# Mutating a minibinder against endonuclease YncB

The target is endonuclease YncB, a thermonuclease-family protein from Bacteroidota: MRLGKVSLLLLLLTLQSCFIQPAGNKGINYSHLVFTARVIRILDGDTLEVLYQDHPVKIRLAHIDCPEKRGHQPFGTKAKQTLSDLCFGQMVTVQGQKYDRYKRLIAVVVNDKKQVLNQEMLKLGMAWHFKKYSHDPLYAQLEITARKNKVGLWQEADAVAPWEWRGTKHLSGK

The starting design is a 65-residue minibinder: QSEEEDEKDLKELRRLKDELLAAIMKAHAEGDGELADKLFKYVYKVLKKIRKIHERMAARKAAAQ

Predicted complex (target, then binder):
Amino acid sequence: MRLGKVSLLLLLLTLQSCFIQPAGNKGINYSHLVFTARVIRILDGDTLEVLYQDHPVKIRLAHIDCPEKRGHQPFGTKAKQTLSDLCFGQMVTVQGQKYDRYKRLIAVVVNDKKQVLNQEMLKLGMAWHFKKYSHDPLYAQLEITARKNKVGLWQEADAVAPWEWRGTKHLSGK
Amino acid sequence: QSEEEDEKDLKELRRLKDELLAAIMKAHAEGDGELADKLFKYVYKVLKKIRKIHERMAARKAAAQ
């Protein structure tokens, strides 16, 4: 086949000559919908992107807040890798709730092994229960258990919550 | 711009999408997350082209009513 082993590089070069104007954000509203989609990107421990048919959907995991990858918070990279290990490339069930101010779908996500990713991140000590936005006693209990057993980030005596970390970064950004 | 040309373009763009996704999965499996992220930008460009073609096809169907 003439398009064999070097075809990906040639396709990338051809694609670079085709600029695409930013699409408007007029897509399907996934609030309160349950759908299946393939995980195609992990951005950090609580943010992923799925492909539903030809529609990319950015998802923010409900109930939890993970260490900041972009802010270089300790455990940020490990939280991202943990989420990736749980779901990258899989078909997942997305239980959409609502959109946040950044146009991300806040959702509960279940992988092909029936694990609830939002809960698994707490169980593995890679997330906080986000008490400001979540009052679910199960999520509170999962954090307490992970803290007691010193799982993941709870091995550190002075772990800083992501919402405090973001505040510190804002002040130091001058 | 014809329906036949749009259907041909969709088929090729979906094939390109699948090839890019396969390359992303391979880069991820090899631990090259930076390459996987770069390749994802091209997937997004391909998806936008697919969406523009769908919009053109829908506009033709609406105009035929």
């Amino acid at each position: 086949m003439r398009l064999g082993k070097v075809s990906l590089l040639l396709l990338l070069l051809t694609l670079q000559s085709c600029f695409i104007q930013p699409a408007g954000n007029k897509g399907i509203n996934y609030s309160h919908l349950v759908f299946t989609a393939r995980v195609i990107r992990i951005l950090d421990g609580d943010t992923l992107e799925v492909l539903y048919q030809d529609h990319p959907v950015k998802i923010r995991l409900a109930h939890i807040d993970c260490p900041e990858k972009r802010g270089h918070q300790p455990f940020g990279t490990k939280a991202k890798q943990t989420l990736s290990d749980l779901c990258f490339g899989q078909m997942v069930t997305v239980q959409g709730q609502k959109y946040d101010r950044y146009k991300r779908l806040i959702a509960v996500v279940v992988n092909d092994k029936k694990q609830v990713l939002n809960q698994e991140m707490l169980k593995l000590g890679m997330a906080w229960h986000f008490k400001k936005y979540s009052h679910d006693p199960l999520y509170a209990q999962l954090e307490i258990t992970a803290r007691k057993n010193k799982v993941g980030l709870w091995q550190e005596a002075d772990a800083v919550a992501p919402w405090e970390w973001r505040g510190t970064k804002h002040l130091s950004g001058k | 711009q014809s329906e036949e040309e749009d259907e041909k373009d969709l088929k090729e763009l979906r094939r390109l999408k699948d090839e890019l996704l396969a390359a992303i999965m391979k880069a991820h499996a090899e631990g090259d997350g930076e390459l996987a992220d770069k390749l994802f930008k091209y997937v997004y460009k391909v998806l936008k082209k697919i969406r523009k073609i769908h919009e053109r096809m829908a506009a033709r169907k609406a105009a035929a009513q």

The site lies mostly on target strands, where hydrophobic I40, L51 and P56 sit alongside charged R41 and E49. The target's loop residues D54 and F88, helical S84 and strand residue G89 extend it.

On binder helix 1, R14 and K17 form salt bridges with target D54, L21 rests on I40, M25 covers F88 and G89, and H28 meets S84 and F88. Binder helix 2 contributes F40, L47 and I50.

Every structure and binding effect here is computed rather than measured. Each variant adds a binder mutation to the incumbent, the best design so far.

## H28W

Q: Does H28W damage predicted binding to the target?

A: It does; binding suffers. Histidine hydrogen-bonds to target S84 while leaning on F88. Tryptophan keeps the F88 contact but loses the bond. The binder shifts and its Y44 engages target R41 and E49, apparently without making up the difference.

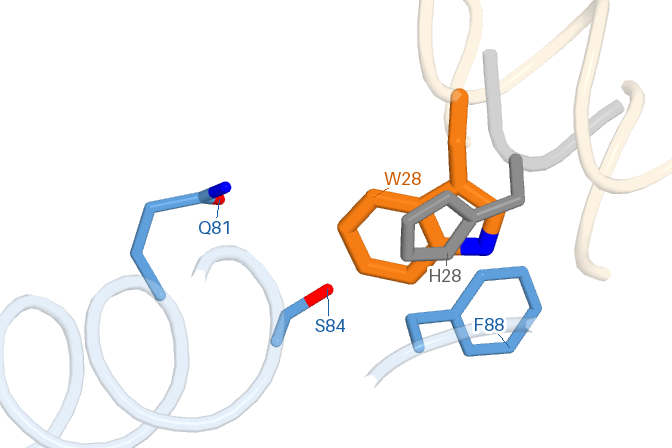
H28W near target Q81, S84 and F88, with the old side chain gray, the new one orange and target residues blue. Throughout, dashed lines are the polar contacts of just the one model drawn; the text follows the consensus of the predictions, so the two can differ.

## H28F

Q: Quick check on H28F: gain, loss, or wash?

A: A predicted loss. Phenylalanine also lies against target F88, but its ring has no polar atom to offer S84. Aromatic packing alone seems insufficient here.

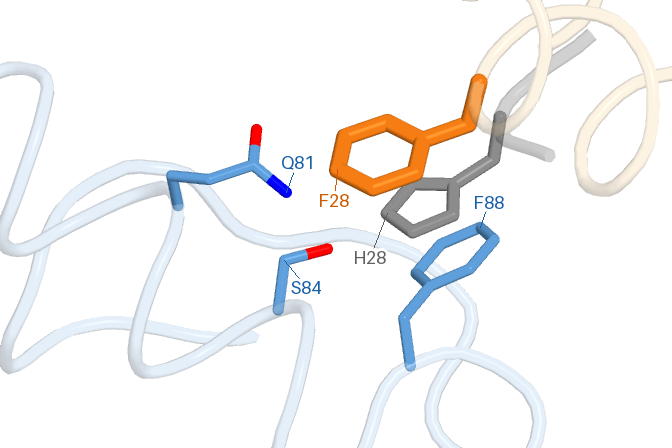
H28F beside target Q81, S84 and F88.

## H28L

Q: How does H28L compare with the incumbent in expected affinity?

A: It falls far short. The binder cannot be placed reliably, so its contacts are unknown. Leucine lacks both the ring and the hydrogen-bonding ability of histidine, which may explain why it fares worse than the aromatic replacements.

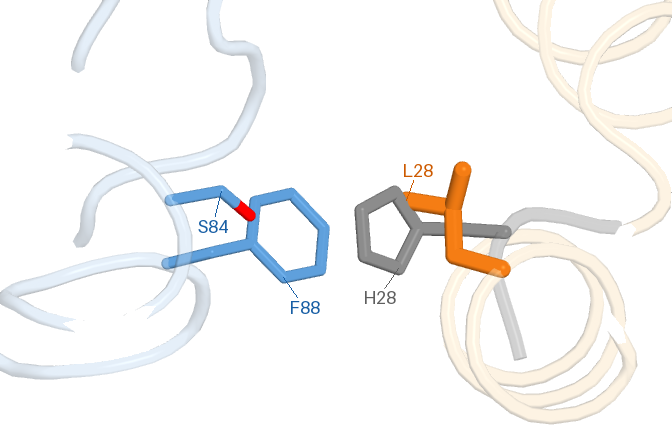
H28L with target S84 and F88.

## R14S

Q: In which direction does R14S push modelled binding?

A: Nowhere much, and the starting design stays. The salt bridge from this position to target D54 disappears, and binder I50 also leaves D54 as the pose shifts. That bridge looks dispensable, perhaps because binder K17 pairs with the same aspartate.

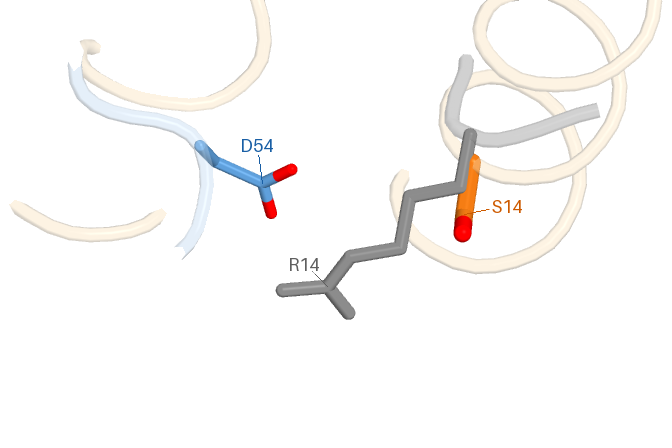
R14S with target D54.

## Y44K

Q: What is the predicted effect of Y44K?

A: Favourable: binding improves, and this becomes the incumbent. On helix 2, tyrosine only grazes target P56, whereas lysine brushes E49. The binder moves, bringing its L21 onto target L51 and taking its R14 and I50 off D54. A positive charge near acidic E49 plausibly helps, though with so light a contact the repositioning may matter as much.

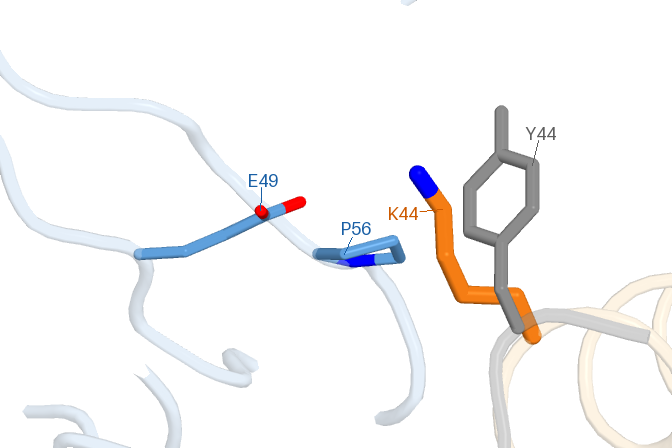
Y44K near target E49 and P56.

## L21H

Q: Does L21H harm computed binding?

A: It does, severely. Leucine on helix 1 rests against target L51, while histidine sits on I40 instead. Binder K17 and K44 gain some packing, but K44 also approaches the like charge of target R41. A polar ring probably suits this greasy patch poorly, and repulsion may add to the cost.

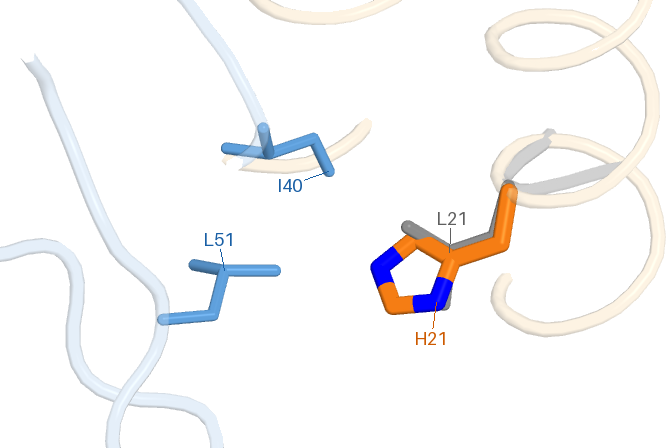
L21H with target I40 and L51, the old binder overlaid on the new pose.

## L47F

Q: Is L47F a gain, a loss, or a wash?

A: A large predicted loss. Both side chains reach from helix 2 to target L51, D54 and P56, so the contacts don't explain it. The rigid ring may simply be too bulky.

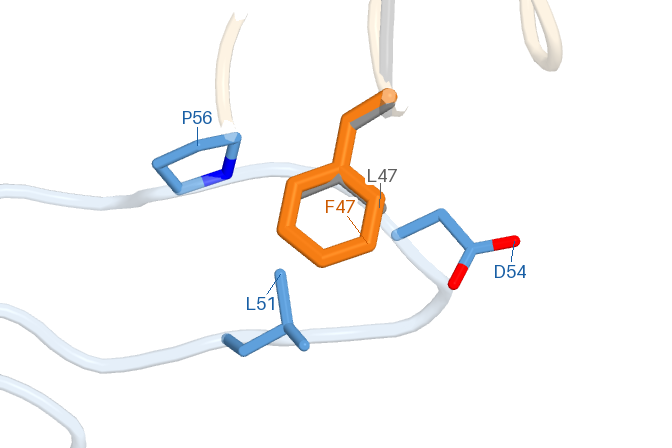
L47F with target L51, D54 and P56, the old binder overlaid on the new pose.

## K17H

Q: How does K17H measure up to the incumbent in predicted affinity?

A: It falls short. Lysine's salt bridge with target D54 gives way to a glancing touch on L51, and the shifted pose puts binder K44 near positive target R41. Shorter and mostly uncharged, histidine is probably a poor partner for the aspartate.

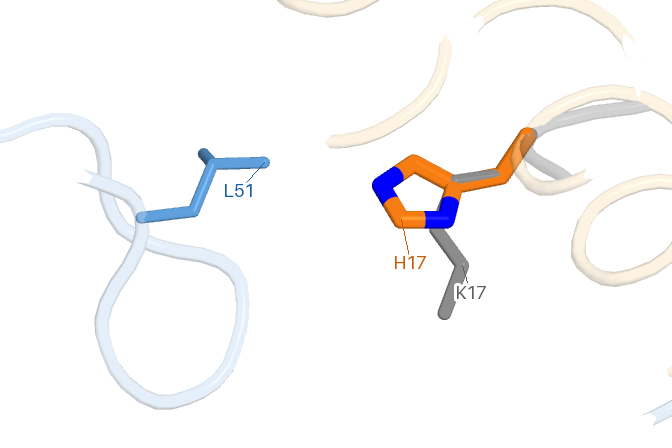
K17H with target L51, the old binder overlaid on the new pose.

## M25W

Q: Which way does M25W move expected binding?

A: Downward. Tryptophan keeps methionine's contacts with target F88 and G89 and adds R38, while binder L21 gains target I40. These additions leave the decline unexplained: touching more of the target need not mean fitting it better.

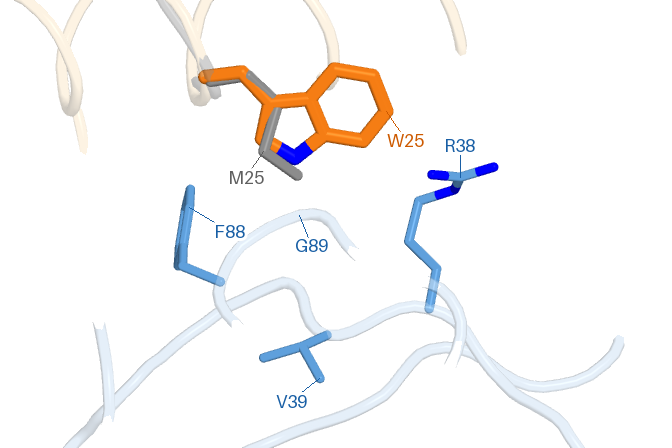
M25W with target R38, V39, F88 and G89, the old binder overlaid on the new pose.

## L47V

Q: How would you characterise the effect of L47V?

A: Favourable: predicted binding improves, and L47V joins Y44K in the incumbent. Valine holds on to target L51 and D54 but gives up P56, which binder K44 picks up. Binder I24 reaches target F88, and binder R51 hydrogen-bonds to the backbone of D54. Together with L47F, this suggests that a smaller side chain lets neighbouring residues settle onto the target.

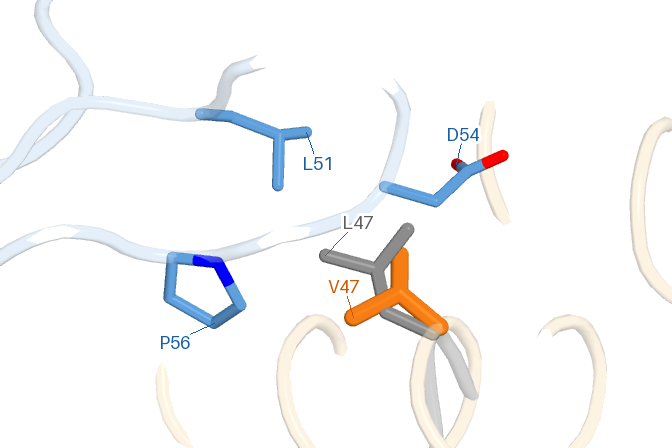
L47V with target L51, D54 and P56, the old binder overlaid on the new pose.

## E55Y

Q: Does E55Y damage modelled binding?

A: It doesn't; binding is about level, and the incumbent stays. Although the pose moves, neither side chain at this helix 2 position makes lasting contact with the target.

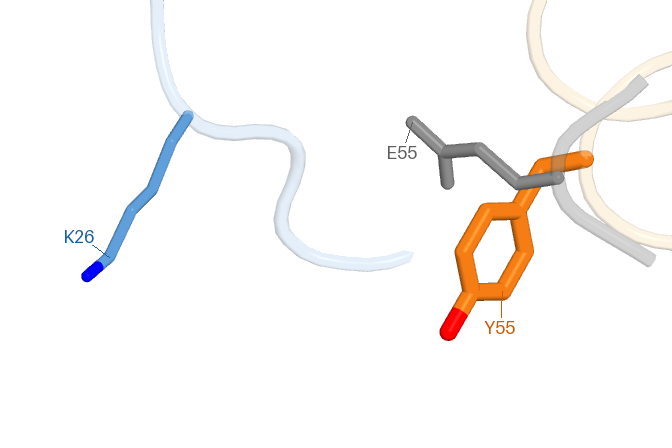
E55Y with target K26.

## K45R

Q: Quick check on K45R: gain, loss, or wash?

A: A predicted wash, so it is not kept. One positive residue replaces another on helix 2, and neither engages the target consistently.

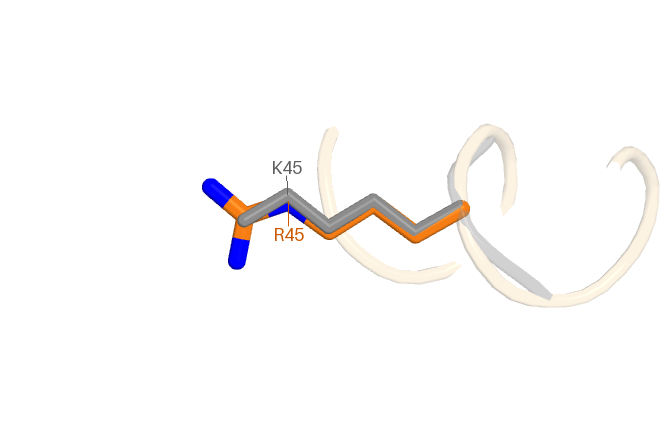
K45R, the old binder overlaid on the new pose, with no target residue close enough to draw.

## F40Y

Q: How does F40Y compare with the incumbent in computed affinity?

A: It matches closely and is not carried forward. Tyrosine preserves the ring's packing against target I40, R41 and E49 and adds a hydrogen bond to E49. Meanwhile, binder K44 loses a salt bridge it makes with that glutamate in the incumbent, so the two changes may cancel.

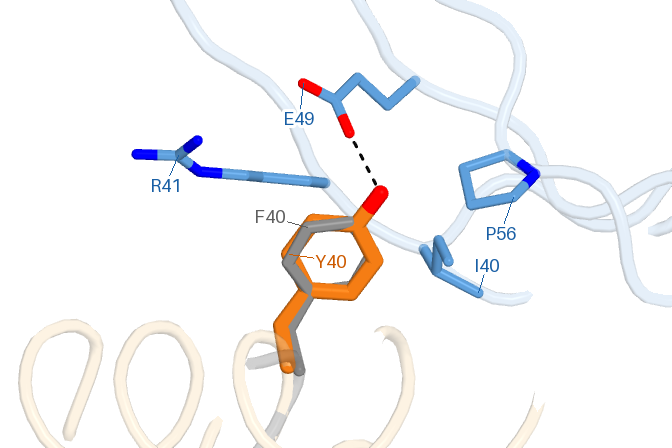
F40Y among target I40, R41, E49 and P56.

## K17Y

Q: In which direction does K17Y push predicted binding?

A: Sharply downward. Tyrosine lies on target L51 and replaces the salt bridge to D54 with a hydrogen bond. In the altered pose, binder R14 regains its bridge to D54, but binder L21 and R51 lose packing and K44 nears target R41. As with K17H, a positive charge at position 17 appears hard to replace.

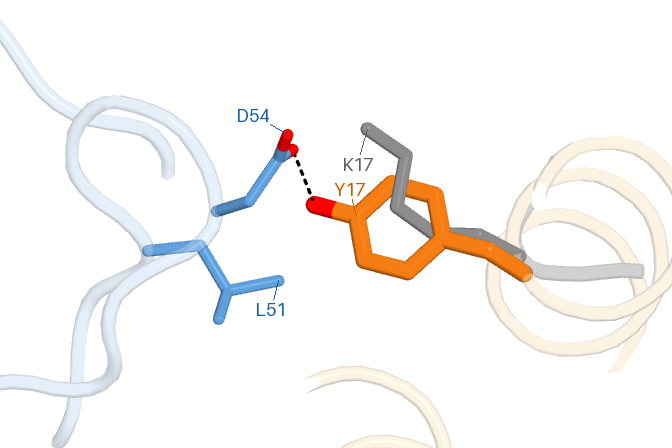
K17Y beside target L51 and D54.

## F40K

Q: What effect does F40K have on expected binding?

A: Very unfavourable: binding suffers badly. No dependable pose emerges, leaving no new contacts to inspect. Lysine removes the ring that covers target I40, R41 and E49, and its charge might be repelled by R41.

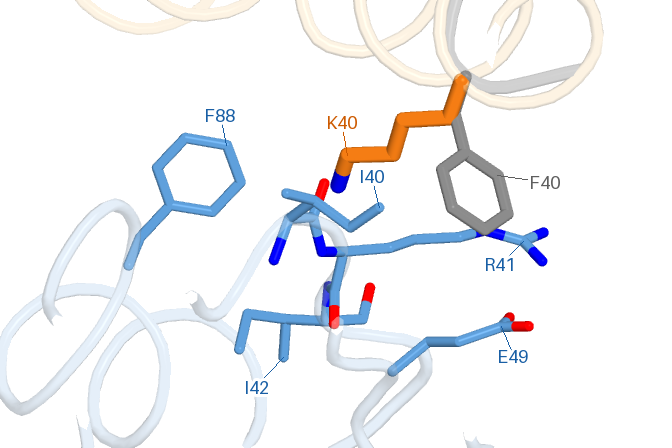
F40K laid onto the earlier design's pose, with target I40, R41, I42, E49 and F88.

## F40W

Q: Does F40W harm predicted binding?

A: It doesn't; binding improves, and the mutation is kept. Tryptophan retains target I40, R41 and E49, extends to L51 and P56, and hydrogen-bonds to E49. As the pose adjusts, binder L21 and I24 meet target I40, with I24 leaving F88. The broad indole probably suits this mixed surface by covering hydrophobic residues while offering its NH to the glutamate.

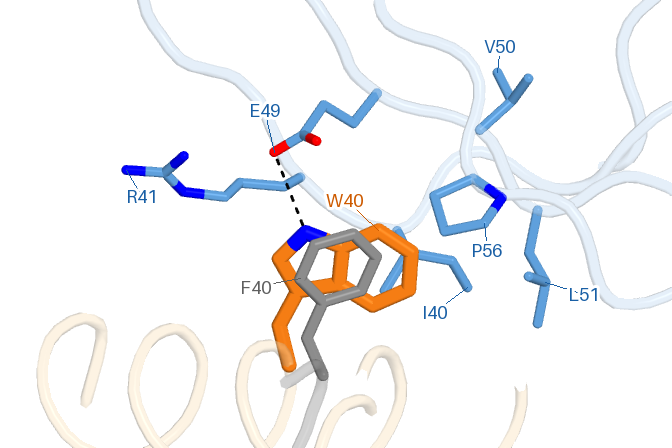
F40W among target I40, R41, E49, V50, L51 and P56.

## F40W+Y44K+L47V

The best design carries F40W+Y44K+L47V. Its interface is modelled with confidence, and it is predicted to bind far better than the start.

Its sequence is: QSEEEDEKDLKELRRLKDELLAAIMKAHAEGDGELADKLWKYVKKVVKKIRKIHERMAARKAAAQ

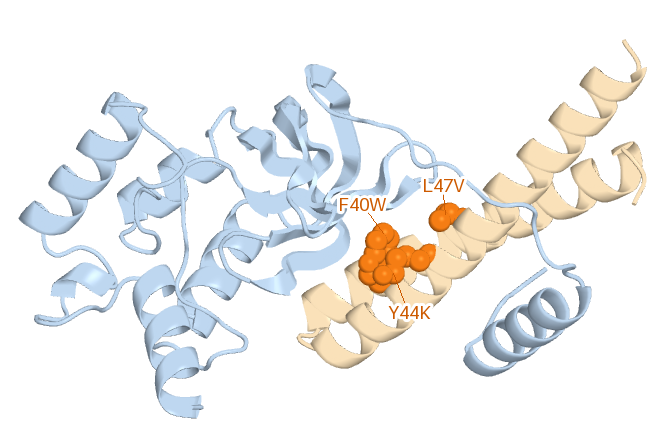
The final complex, with the target pale blue, the binder pale orange and side chains that differ from the start as orange spheres.

## What YncB wants from a binder

On binder helix 1, the predictions favour lysine at 17 to pair with target D54, hydrophobic leucine at 21 over I40 and L51, and methionine at 25 against F88 and G89. At 28 they favour histidine, which both touches target F88 and hydrogen-bonds to S84.

On helix 2, they favour an aromatic at 40, preferably tryptophan, lysine at 44 beside target E49, and compact valine at 47 against L51, D54 and P56. Binder D37 also pairs with target R41, and binder R51 bonds to the D54 backbone, though neither position is tested by mutation.

The swaps tried at binder positions 14, 45 and 55 matter little. The predictions argue against removing the charge at 17, putting a polar ring at 21, adding bulky aromatics at 25 or 47, giving up the hydrogen bond at 28, or trading the ring at 40 for a positive charge.